Biochemist: How does a small protein grip a site made largely of prolines, aromatic rings and exposed loop backbone, with a few charges among them? That is the problem posed by this quercetin 2,3-dioxygenase from Alphaproteobacteria.

The target sequence is: MKDTKDEIYWQGVSYRTILSSAATGGAMSITDSVSPPRSGPPRHIHANEDEVFVVLSGEIDYWLDGETGRVGPGETLFIPRGKEHTFQVPGDQPCRHLVILTPGGFETFFAEMAEGQFAIPTDMEAINESAQRHGLTFTGPPLEVQ

The starting minibinder, of 65 residues, is: GLTKLEASEEIFRLWMKLKGLSDRYHNHRKELSDEEIAQIKREFDEAAVEVNKLKDEHGIILFFQ

Structure prediction before any mutation:
């Protein structure tokens, strides 16, 4: 089954789910994302999904359960569920990477953020409500990138 | 002024404060007076303004993933 989704946009990040959870019977999803330079999430945990980043262009600095590193084009980062992590796009170039989720489902969080066009921090209640439903827990500050 | 790391840490502290205020409003509303509700909303708005100020001053671009 070929699964093609329109690109969605939230907080300067584009997301395009190129293989949906529905298409794989819940087994996995793949989202093609582009993140702006010097952007990144707070430190967090995904309770329900293992996550793989595959970098297509640009770079990601990561912190994963106390370990730091950098991944660039053609490289991967595996983030087991339950592990505290974050990342930051270093420098002045955006990062395009695939977000592979096993099982699928968390990509719906991106869709909810984009549908609501929620502002950080003004719409924090809606963001946290969705995060709770998707097993996303924030545990610390964003990664500082030089 | 704060370093970028210090600002990032303060933003997270304020985020947790915002969450605590929201939780108090939604979980305990029946126990709150109108004046207490108004105070919660003022504190929320003040913290939100500070988060935006820190983001702007330090070039912090934040999303959740």
């Amino acid at each position: 089954m070929k699964d093609t989704k329109d690109e969605i946009y939230w907080q300067g990040v584009s997301y395009r789910t190129i293989l949906s959870s529905a298409a794989t019977g819940g087994a996995m999803s793949i989202t093609d994302s582009v993140s702006p330079p010097r952007s990144g999430p707070p430190r967090h945990i995904h309770a329900n999904e293992d996550e793989v980043f595959v970098v297509l262009s640009g770079e990601i600095d990561y912190w994963l359960d106390g370990e730091t590193g950098r991944v660039g084009p053609g490289e991967t980062l595996f983030i087991p569920r339950g592990k505290e992590h974050t990342f930051q796009v270093p420098g002045d170039q955006p990062c395009r990477h695939l977000v592979i989720l096993t099982p699928g489902g968390f990509e719906t969080f991106f869709a909810e953020m984009a549908e609501g066009q929620f502002a950080i921090p003004t719409d924090m209640e809606a963001i946290n409500e969705s995060a709770q439903r998707h097993g996303l827990t924030f545990t610390g500050p964003p990664l500082e990138v030089q | 002024g704060l370093t970028k790391l210090e600002a990032s840490e303060e933003i997270f502290r304020l985020w947790m404060k915002l969450k605590g205020l929201s939780d108090r409003y939604h979980n305990h509303r029946k126990e709150l007076s109108d004046e207490e509700i108004a105070q919660i909303k003022r504190e929320f708005d003040e913290a939100a303004v500070e988060v935006n100020k820190l983001k702007d001053e330090h070039g912090i671009i934040l999303f959740f993933q």

Structural biologist: It meets the site with two helices and a C-terminal tail. Every structure and outcome here is computed, with no experiment behind it. Each trial is compared with its parent, the best design up to that point.

Biochemist: The first trial makes K4R and L18Q in helix 1. Lys4 grazes the target's Glu144 and Val145, while Leu18 rests against its Pro121 and Met124. Is binding up, down or flat?

Structural biologist: Up, by prediction, and both substitutions are kept. Gln18 stays against target Met124 and hydrogen-bonds to the Pro121 backbone, while Arg4 only skims the target's Arg38 and Glu144. An amide can satisfy a backbone carbonyl as leucine cannot, which may contribute, but neither substitution is tested alone.

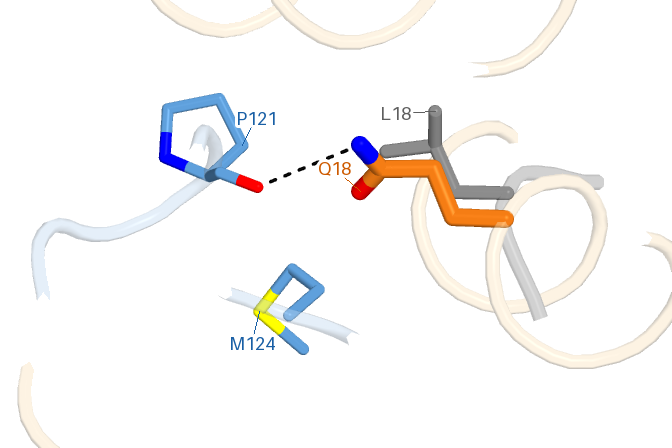
L18Q beside target Pro121 and Met124, with the old side chain gray, the new one orange and target residues blue. Throughout, dashed lines are the polar contacts of just the one model drawn; the discussion ignores those that don't recur across predictions.

Biochemist: The binder's Ser8, in helix 1, hardly reaches target Pro141 and Pro142. Does S8K help or hurt?

Structural biologist: It is predicted to help greatly, and it joins the parent. Lys8 lies along target Pro142, hydrogen-bonds to the Leu143 backbone and forms a salt bridge with Glu144. Lysine probably suits this loop because its methylenes cover the proline while its charged tip reaches the polar groups beyond.

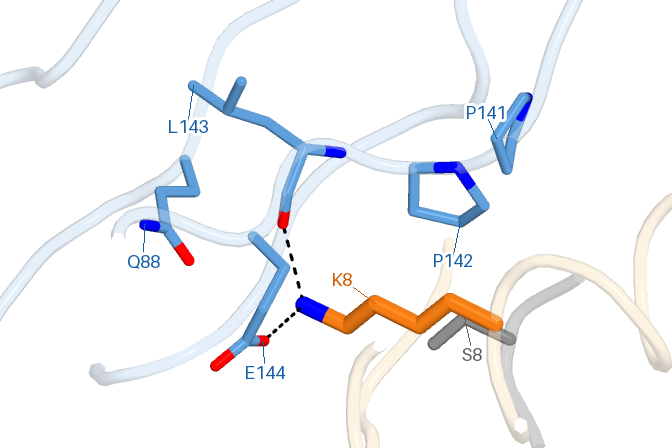
S8K beside target Pro141, Pro142, Leu143 and Glu144.

Biochemist: At the tail's tip, Gln65 hydrogen-bonds to target Tyr15 and, through its backbone, His44, and touches Phe87 and Phe110. Is Q65K affinity-enhancing, affinity-reducing or affinity-neutral?

Structural biologist: Strongly affinity-reducing in the prediction, so the parent stands. Lys65 gains hydrogen bonds to target Ser33, Ser35 and His97 but loses the one to Tyr15. Those bonds may not repay the cost of stripping water from a charge among aromatic rings.

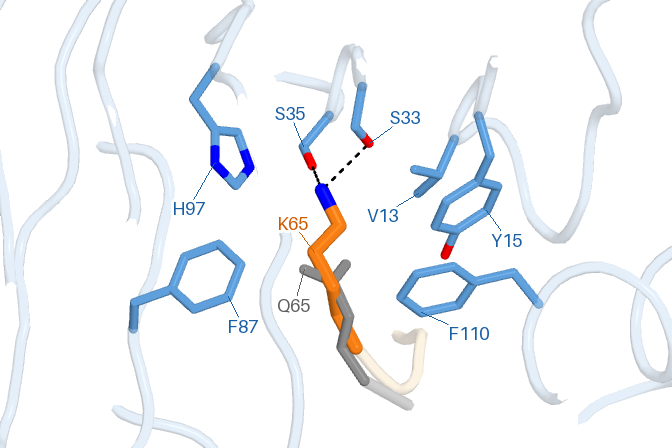
Q65K among target Tyr15, Ser33, Ser35, Phe87, His97 and Phe110.

Biochemist: Glu9 in helix 1 leans on target Pro141. Would ordering E9D give me a better binder?

Structural biologist: No, an equivalent one is expected, so Glu9 stays. The shorter aspartate scarcely reaches the proline, which suggests that this contact contributes little.

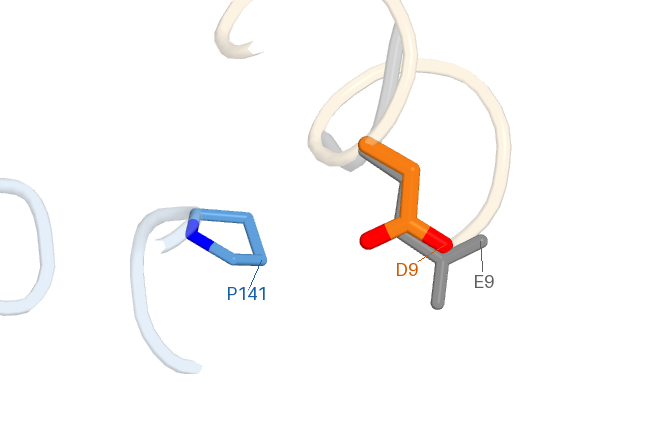
E9D beside target Pro141.

Biochemist: Take L5Y with K8L. Binder Leu5 touches target Glu144, and Lys8 engages Pro142, Leu143 and Glu144 on that loop. Better binder, worse or equivalent?

Structural biologist: Worse, as modelled, and the pair is dropped. Tyr5 and Leu8 both touch the loop, but leucine offers neither the salt bridge nor the hydrogen bond. The tail also loses bonds to target Gly40 and Tyr15. Losing lysine's charged tip is a plausible cause, though tyrosine may share the blame.

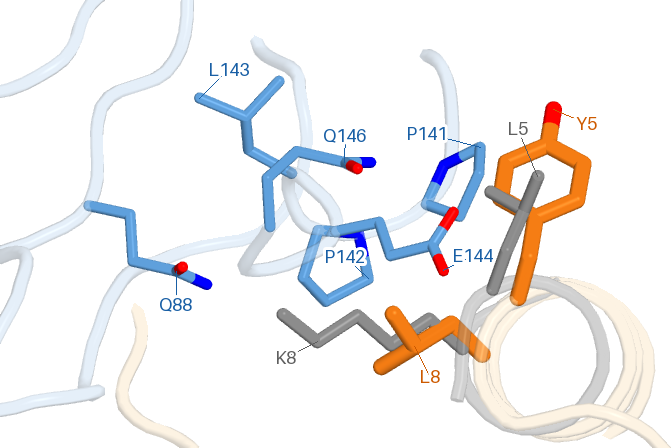
K8L and L5Y beside target Pro141, Pro142, Leu143 and Glu144.

Biochemist: The tail's Phe63 nestles among target Val13, Ser35, Ser39, Gly40, Pro41 and Phe87. What is the expected outcome of F63H?

Structural biologist: Likely impaired relative to the parent, which stays. His63 hydrogen-bonds to target Ser39 and the Gly40 backbone but gives up Ser35, Pro41 and Phe87. A smaller, more polar ring seems to fill this pocket less well.

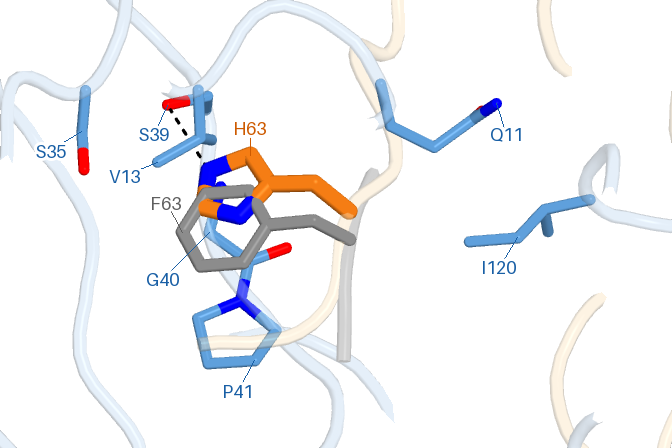
F63H among target Val13, Ser35, Ser39, Gly40 and Pro41.

Biochemist: Now K55L with F64P. Lys55 in helix 2 hydrogen-bonds to the backbone of target Ile120. The tail's Phe64 sits among target Trp10, Pro42, Phe109, Ile120, Met124, Ile127 and Phe138. Up, down or flat?

Structural biologist: Predicted binding is far down, so neither is kept. Leu55 cannot make the bond, and Pro64 no longer reaches target Pro42, Met124 or Ile127. Proline probably underfills the pocket and constrains the tail, but the two substitutions' effects cannot be separated.

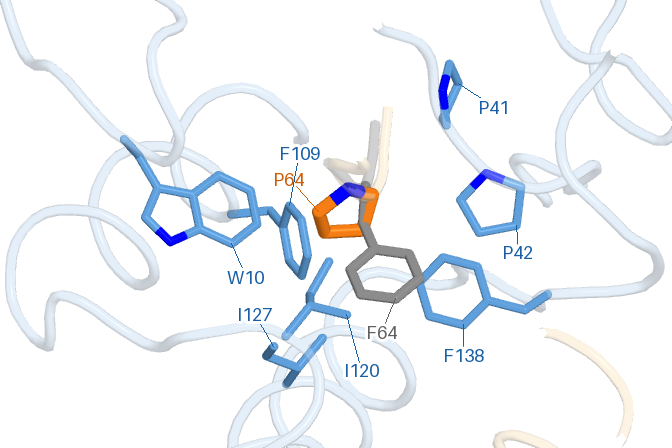
F64P among target Trp10, Pro42, Phe109, Ile120, Ile127 and Phe138.

Biochemist: Phe12 in helix 1 lies across the target strand from Phe138 to Pro141. Does F12L help or hurt?

Structural biologist: It hurts badly in the prediction, and Phe12 stays. The variant cannot be placed reliably on the target, so its contacts are unknown. My inference is that a flat ring covers this strand, including the backbone at target Gly140, in a way that branched leucine cannot.

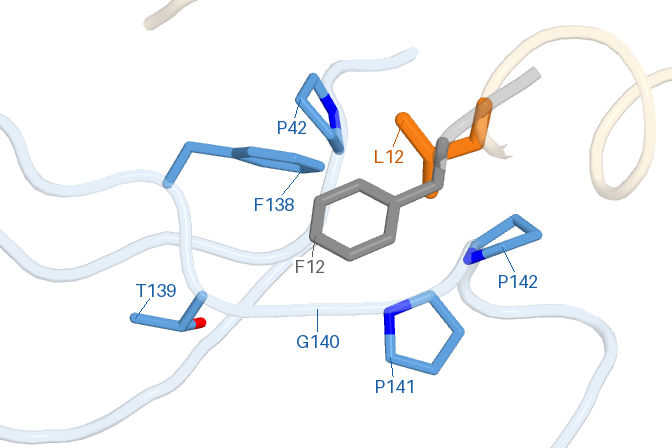
F12L with target Phe138, Thr139, Gly140 and Pro141.

Biochemist: How would you categorise W15L with H26K? In helix 1, Trp15 contacts target Pro42, Ile120 and Met124, and His26 hydrogen-bonds to target Glu125.

Structural biologist: Affinity-enhancing, as computed, and both enter the parent. Leu15 settles against target Pro121 and Met124, while Lys26 leaves the glutamate and only brushes target Gln132. Binder Phe12 now reaches target Pro42, and the Gln65 backbone bonds to target His46. A smaller residue at 15 may let its neighbours seat better, though the gain belongs to the pair.

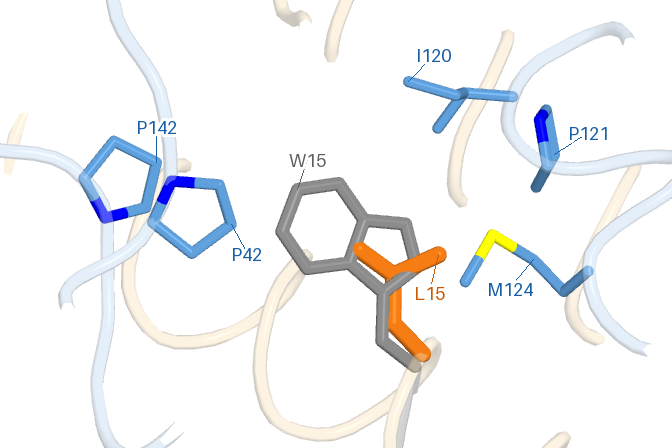
W15L beside target Pro42, Ile120, Pro121 and Met124.

Biochemist: Would ordering K8N with Q65W get me a better binder? Lys8 holds the target's Pro142 to Glu144 stretch, and Gln65 bonds to its Tyr15, His44 and His46.

Structural biologist: No, a worse one is predicted, so the parent is unchanged. Asn8 keeps only target Pro142. Trp65 reaches further, to target Phe53 and Val99, and bonds to Glu51, but loses the Tyr15 and His46 bonds. The added surface apparently fails to offset the polar contacts lost at the two positions.

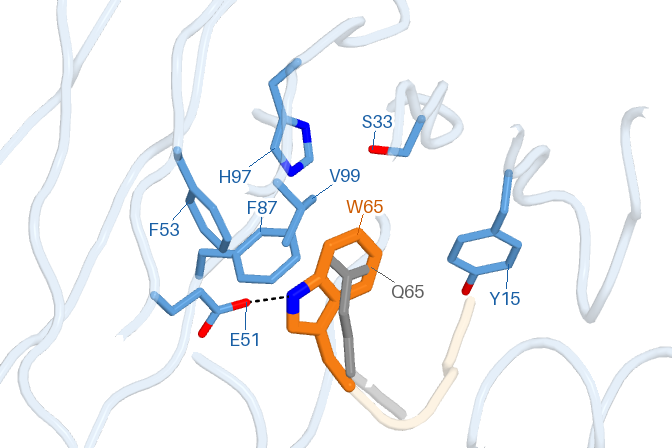
Q65W among target Tyr15, Glu51, Phe53, Phe87, His97 and Val99.

Biochemist: Ala48 and Val51 in helix 2 both touch target Pro121. Evaluate A48W with V51L: better, worse or equivalent?

Structural biologist: A much worse binder in the model, and it is set aside. Both new residues still meet the proline, and Trp48 hydrogen-bonds to target Thr122. However, binder Leu15 and Gln18 lose their hold on that proline, so the extra bulk may push helix 1 away from the loop.

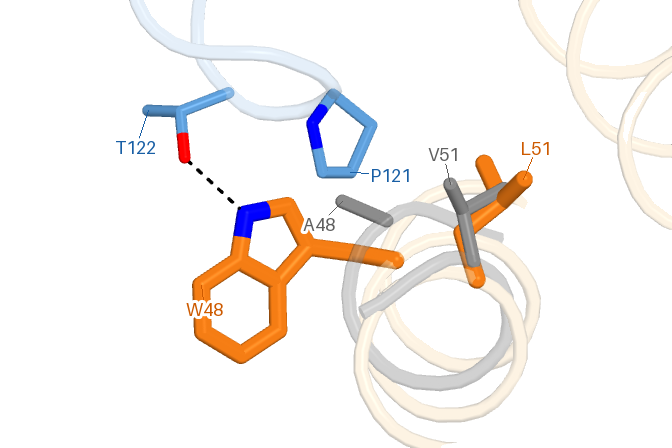
A48W and V51L beside target Pro121 and Thr122.

Biochemist: What do you expect of A48E with F63K? Ala48 sits against target Pro121, and Phe63 fills the pocket lined by the target's Trp10, Val13, Pro41 and Phe87.

Structural biologist: Likely severely impaired relative to the parent, so neither carries forward. Glu48 bonds to target Thr122 and Lys63 to target Ser35, while binder Gln18 loses its contacts. A charge in a largely nonpolar pocket could be costly, as could crowding at position 48.

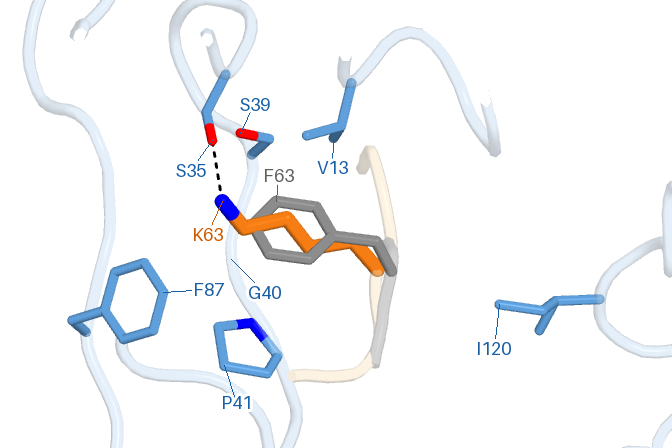
F63K among target Val13, Ser35, Gly40, Pro41 and Phe87.

Biochemist: Consider L15F with Q18L. Leu15 touches target Pro121 and Met124, and binder Gln18 meets the same pair, bonding to the proline's backbone. Up, down or flat?

Structural biologist: Flat, by prediction, and the parent remains. Phe15 contacts target Ile120 and Met124, while Leu18 makes only glancing contact. The Gln18 hydrogen bond therefore looks dispensable, unless phenylalanine compensates for its loss.

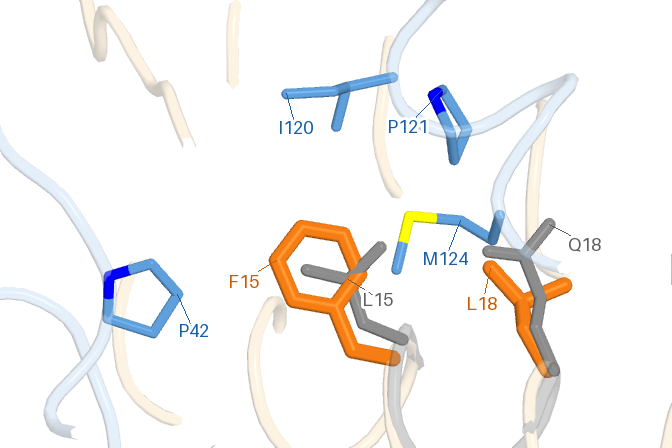
L15F and Q18L beside target Pro42, Ile120, Pro121 and Met124.

Biochemist: Does L5K with L62I help or hurt? Leu5 rests on target Glu144, and the tail's Leu62 on target Ile120 and Pro142.

Structural biologist: Neither, as modelled, so they are not adopted. Lys5 touches the glutamate without forming a salt bridge, and Ile62 trades target Ile120 for Pro42 while keeping Pro142. An aliphatic side chain of the same size probably does much the same job at 62.

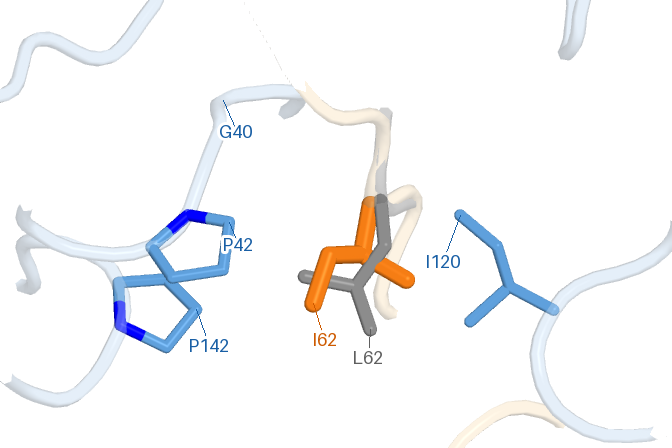
L62I beside target Pro42, Ile120 and Pro142.

Biochemist: Categorise K8W with I61Q. Lys8 bonds to target Leu143 and Glu144. The tail's Ile61 touches target Pro36 and Ser39 and pairs backbone to backbone with Gly40.

Structural biologist: Sharply affinity-reducing in the prediction, and both are discarded. Trp8 retains only target Pro142, while Gln61 loses the backbone pairing and hardly meets the target. Loosening two attachment points together may explain the size of the drop.

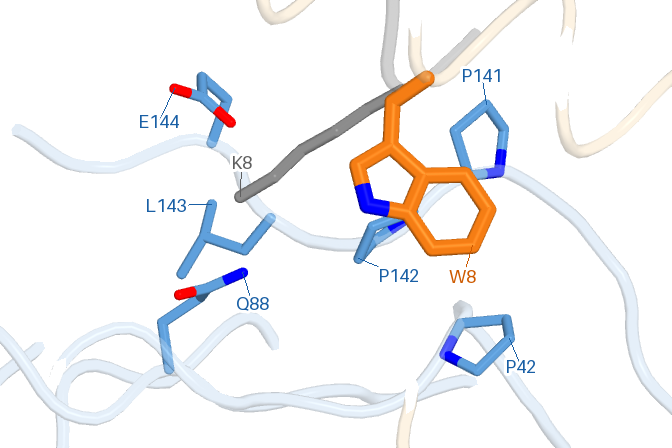
K8W beside target Pro141, Pro142, Leu143 and Glu144.

Biochemist: Suppose I order K8T with F63A, replacing the lysine on the target's Glu144 loop and the ring against its Val13, Pro41 and Phe87. Do I get a better binder?

Structural biologist: No, the prediction is a worse one, and the parent holds. Thr8 touches only target Pro142, and Ala63 has just a backbone bond to target Gly40. Both side chains are probably too short for the original contacts, though the rest of the tail picks up some new ones.

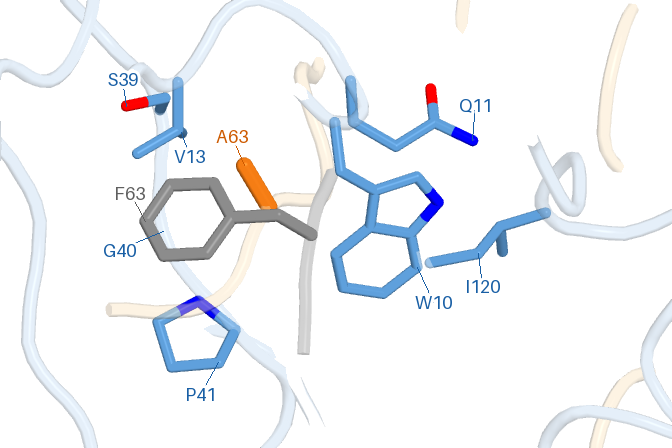
F63A among target Trp10, Val13, Ser39, Gly40 and Pro41.

Biochemist: Asn52 in helix 2 touches target Pro121, and binder Phe64 occupies the pocket around target Trp10, Phe109 and Phe138. Is N52D with F64H better, worse or equivalent?

Structural biologist: Worse, as computed, so neither is retained. Both new residues keep the same neighbours, so the contacts don't explain it. Burying a polar imidazole, or setting a carboxylate against proline, may carry a desolvation cost.

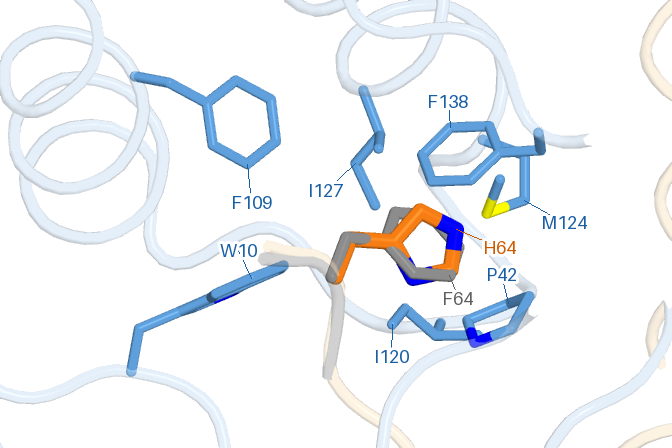
F64H among target Trp10, Pro42, Phe109, Ile120, Met124, Ile127 and Phe138.

Biochemist: In this parent, Arg4 forms a salt bridge with target Glu144, and Leu62 lies against target Ile120 and Pro142. What is expected of R4H with L62F?

Structural biologist: Binding is likely much impaired, and the parent stays. His4 has a hydrogen bond in place of the salt bridge. Phe62 adds target Pro42, but binder Gln65 loses its bonds to target Tyr15 and His46. The lost charge, a tail shifted by the larger ring, or both could be responsible.

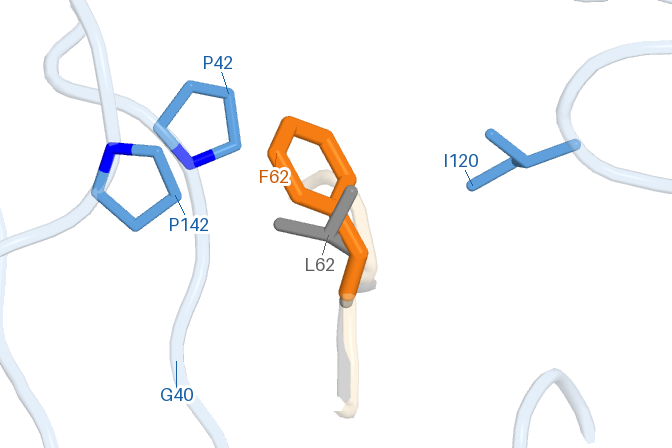
L62F beside target Gly40, Pro42, Ile120 and Pro142.

Biochemist: Binder Glu9 still leans on target Pro141. With E9M, is binding up, down or flat?

Structural biologist: Flat in the prediction, so Glu9 remains. Met9 touches the same proline. Taken with the aspartate result, this suggests that neither charge nor reach matters much here.

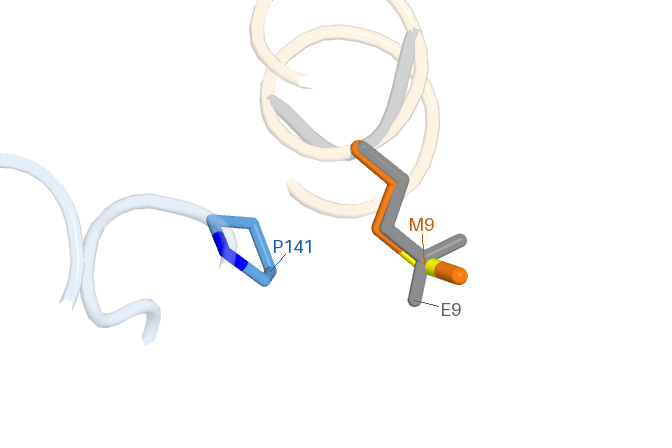
E9M beside target Pro141.

Biochemist: Which design comes out best overall?

Structural biologist: The one carrying K4R, S8K, W15L, L18Q and H26K. Its predicted binding is far better than the starting design's, and its interface is modelled with confidence.

Its sequence is: GLTRLEAKEEIFRLLMKQKGLSDRYKNHRKELSDEEIAQIKREFDEAAVEVNKLKDEHGIILFFQ

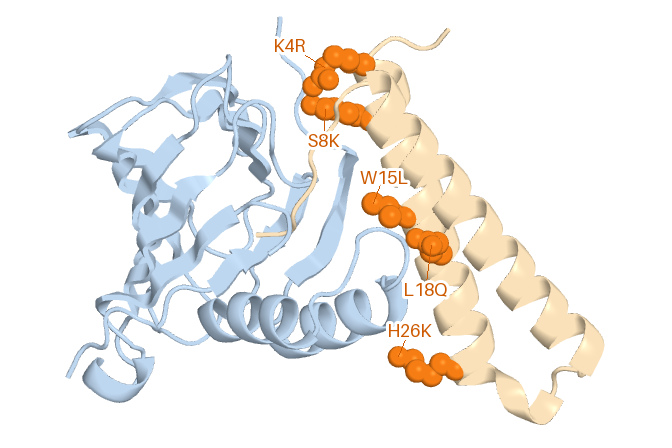
The whole final complex, with the target pale blue, the binder pale orange and the side chains that differ from the start as orange spheres.

Biochemist: So what does this target want from a binder?

Structural biologist: On helix 1, the predictions favor lysine at 8, reaching the target's Leu143 backbone and Glu144, and phenylalanine at 12, across its Phe138 to Pro141 strand. In the tail they favor phenylalanine at 63 and neutral glutamine at 65, bonded to target Tyr15. Single substitutions support each of those.

The evidence from paired substitutions is less direct. It favors phenylalanine at 64, isoleucine at 61, leucine or isoleucine at 62, arginine at 4 and lysine at 55. Around target Pro121 and Met124, it points to a nonpolar residue such as leucine at 15 and small side chains at 48 and 51. Binder position 9 appears tolerant, and perhaps 5 as well.

The predictions argue against shrinking the three phenylalanines, putting polar or charged groups in the pockets at 63 and 64, placing lysine at 65, or adding bulk where helix 2 meets the target. Several losing variants gain hydrogen bonds, so a new bond should be weighed against what the substitution buries or displaces.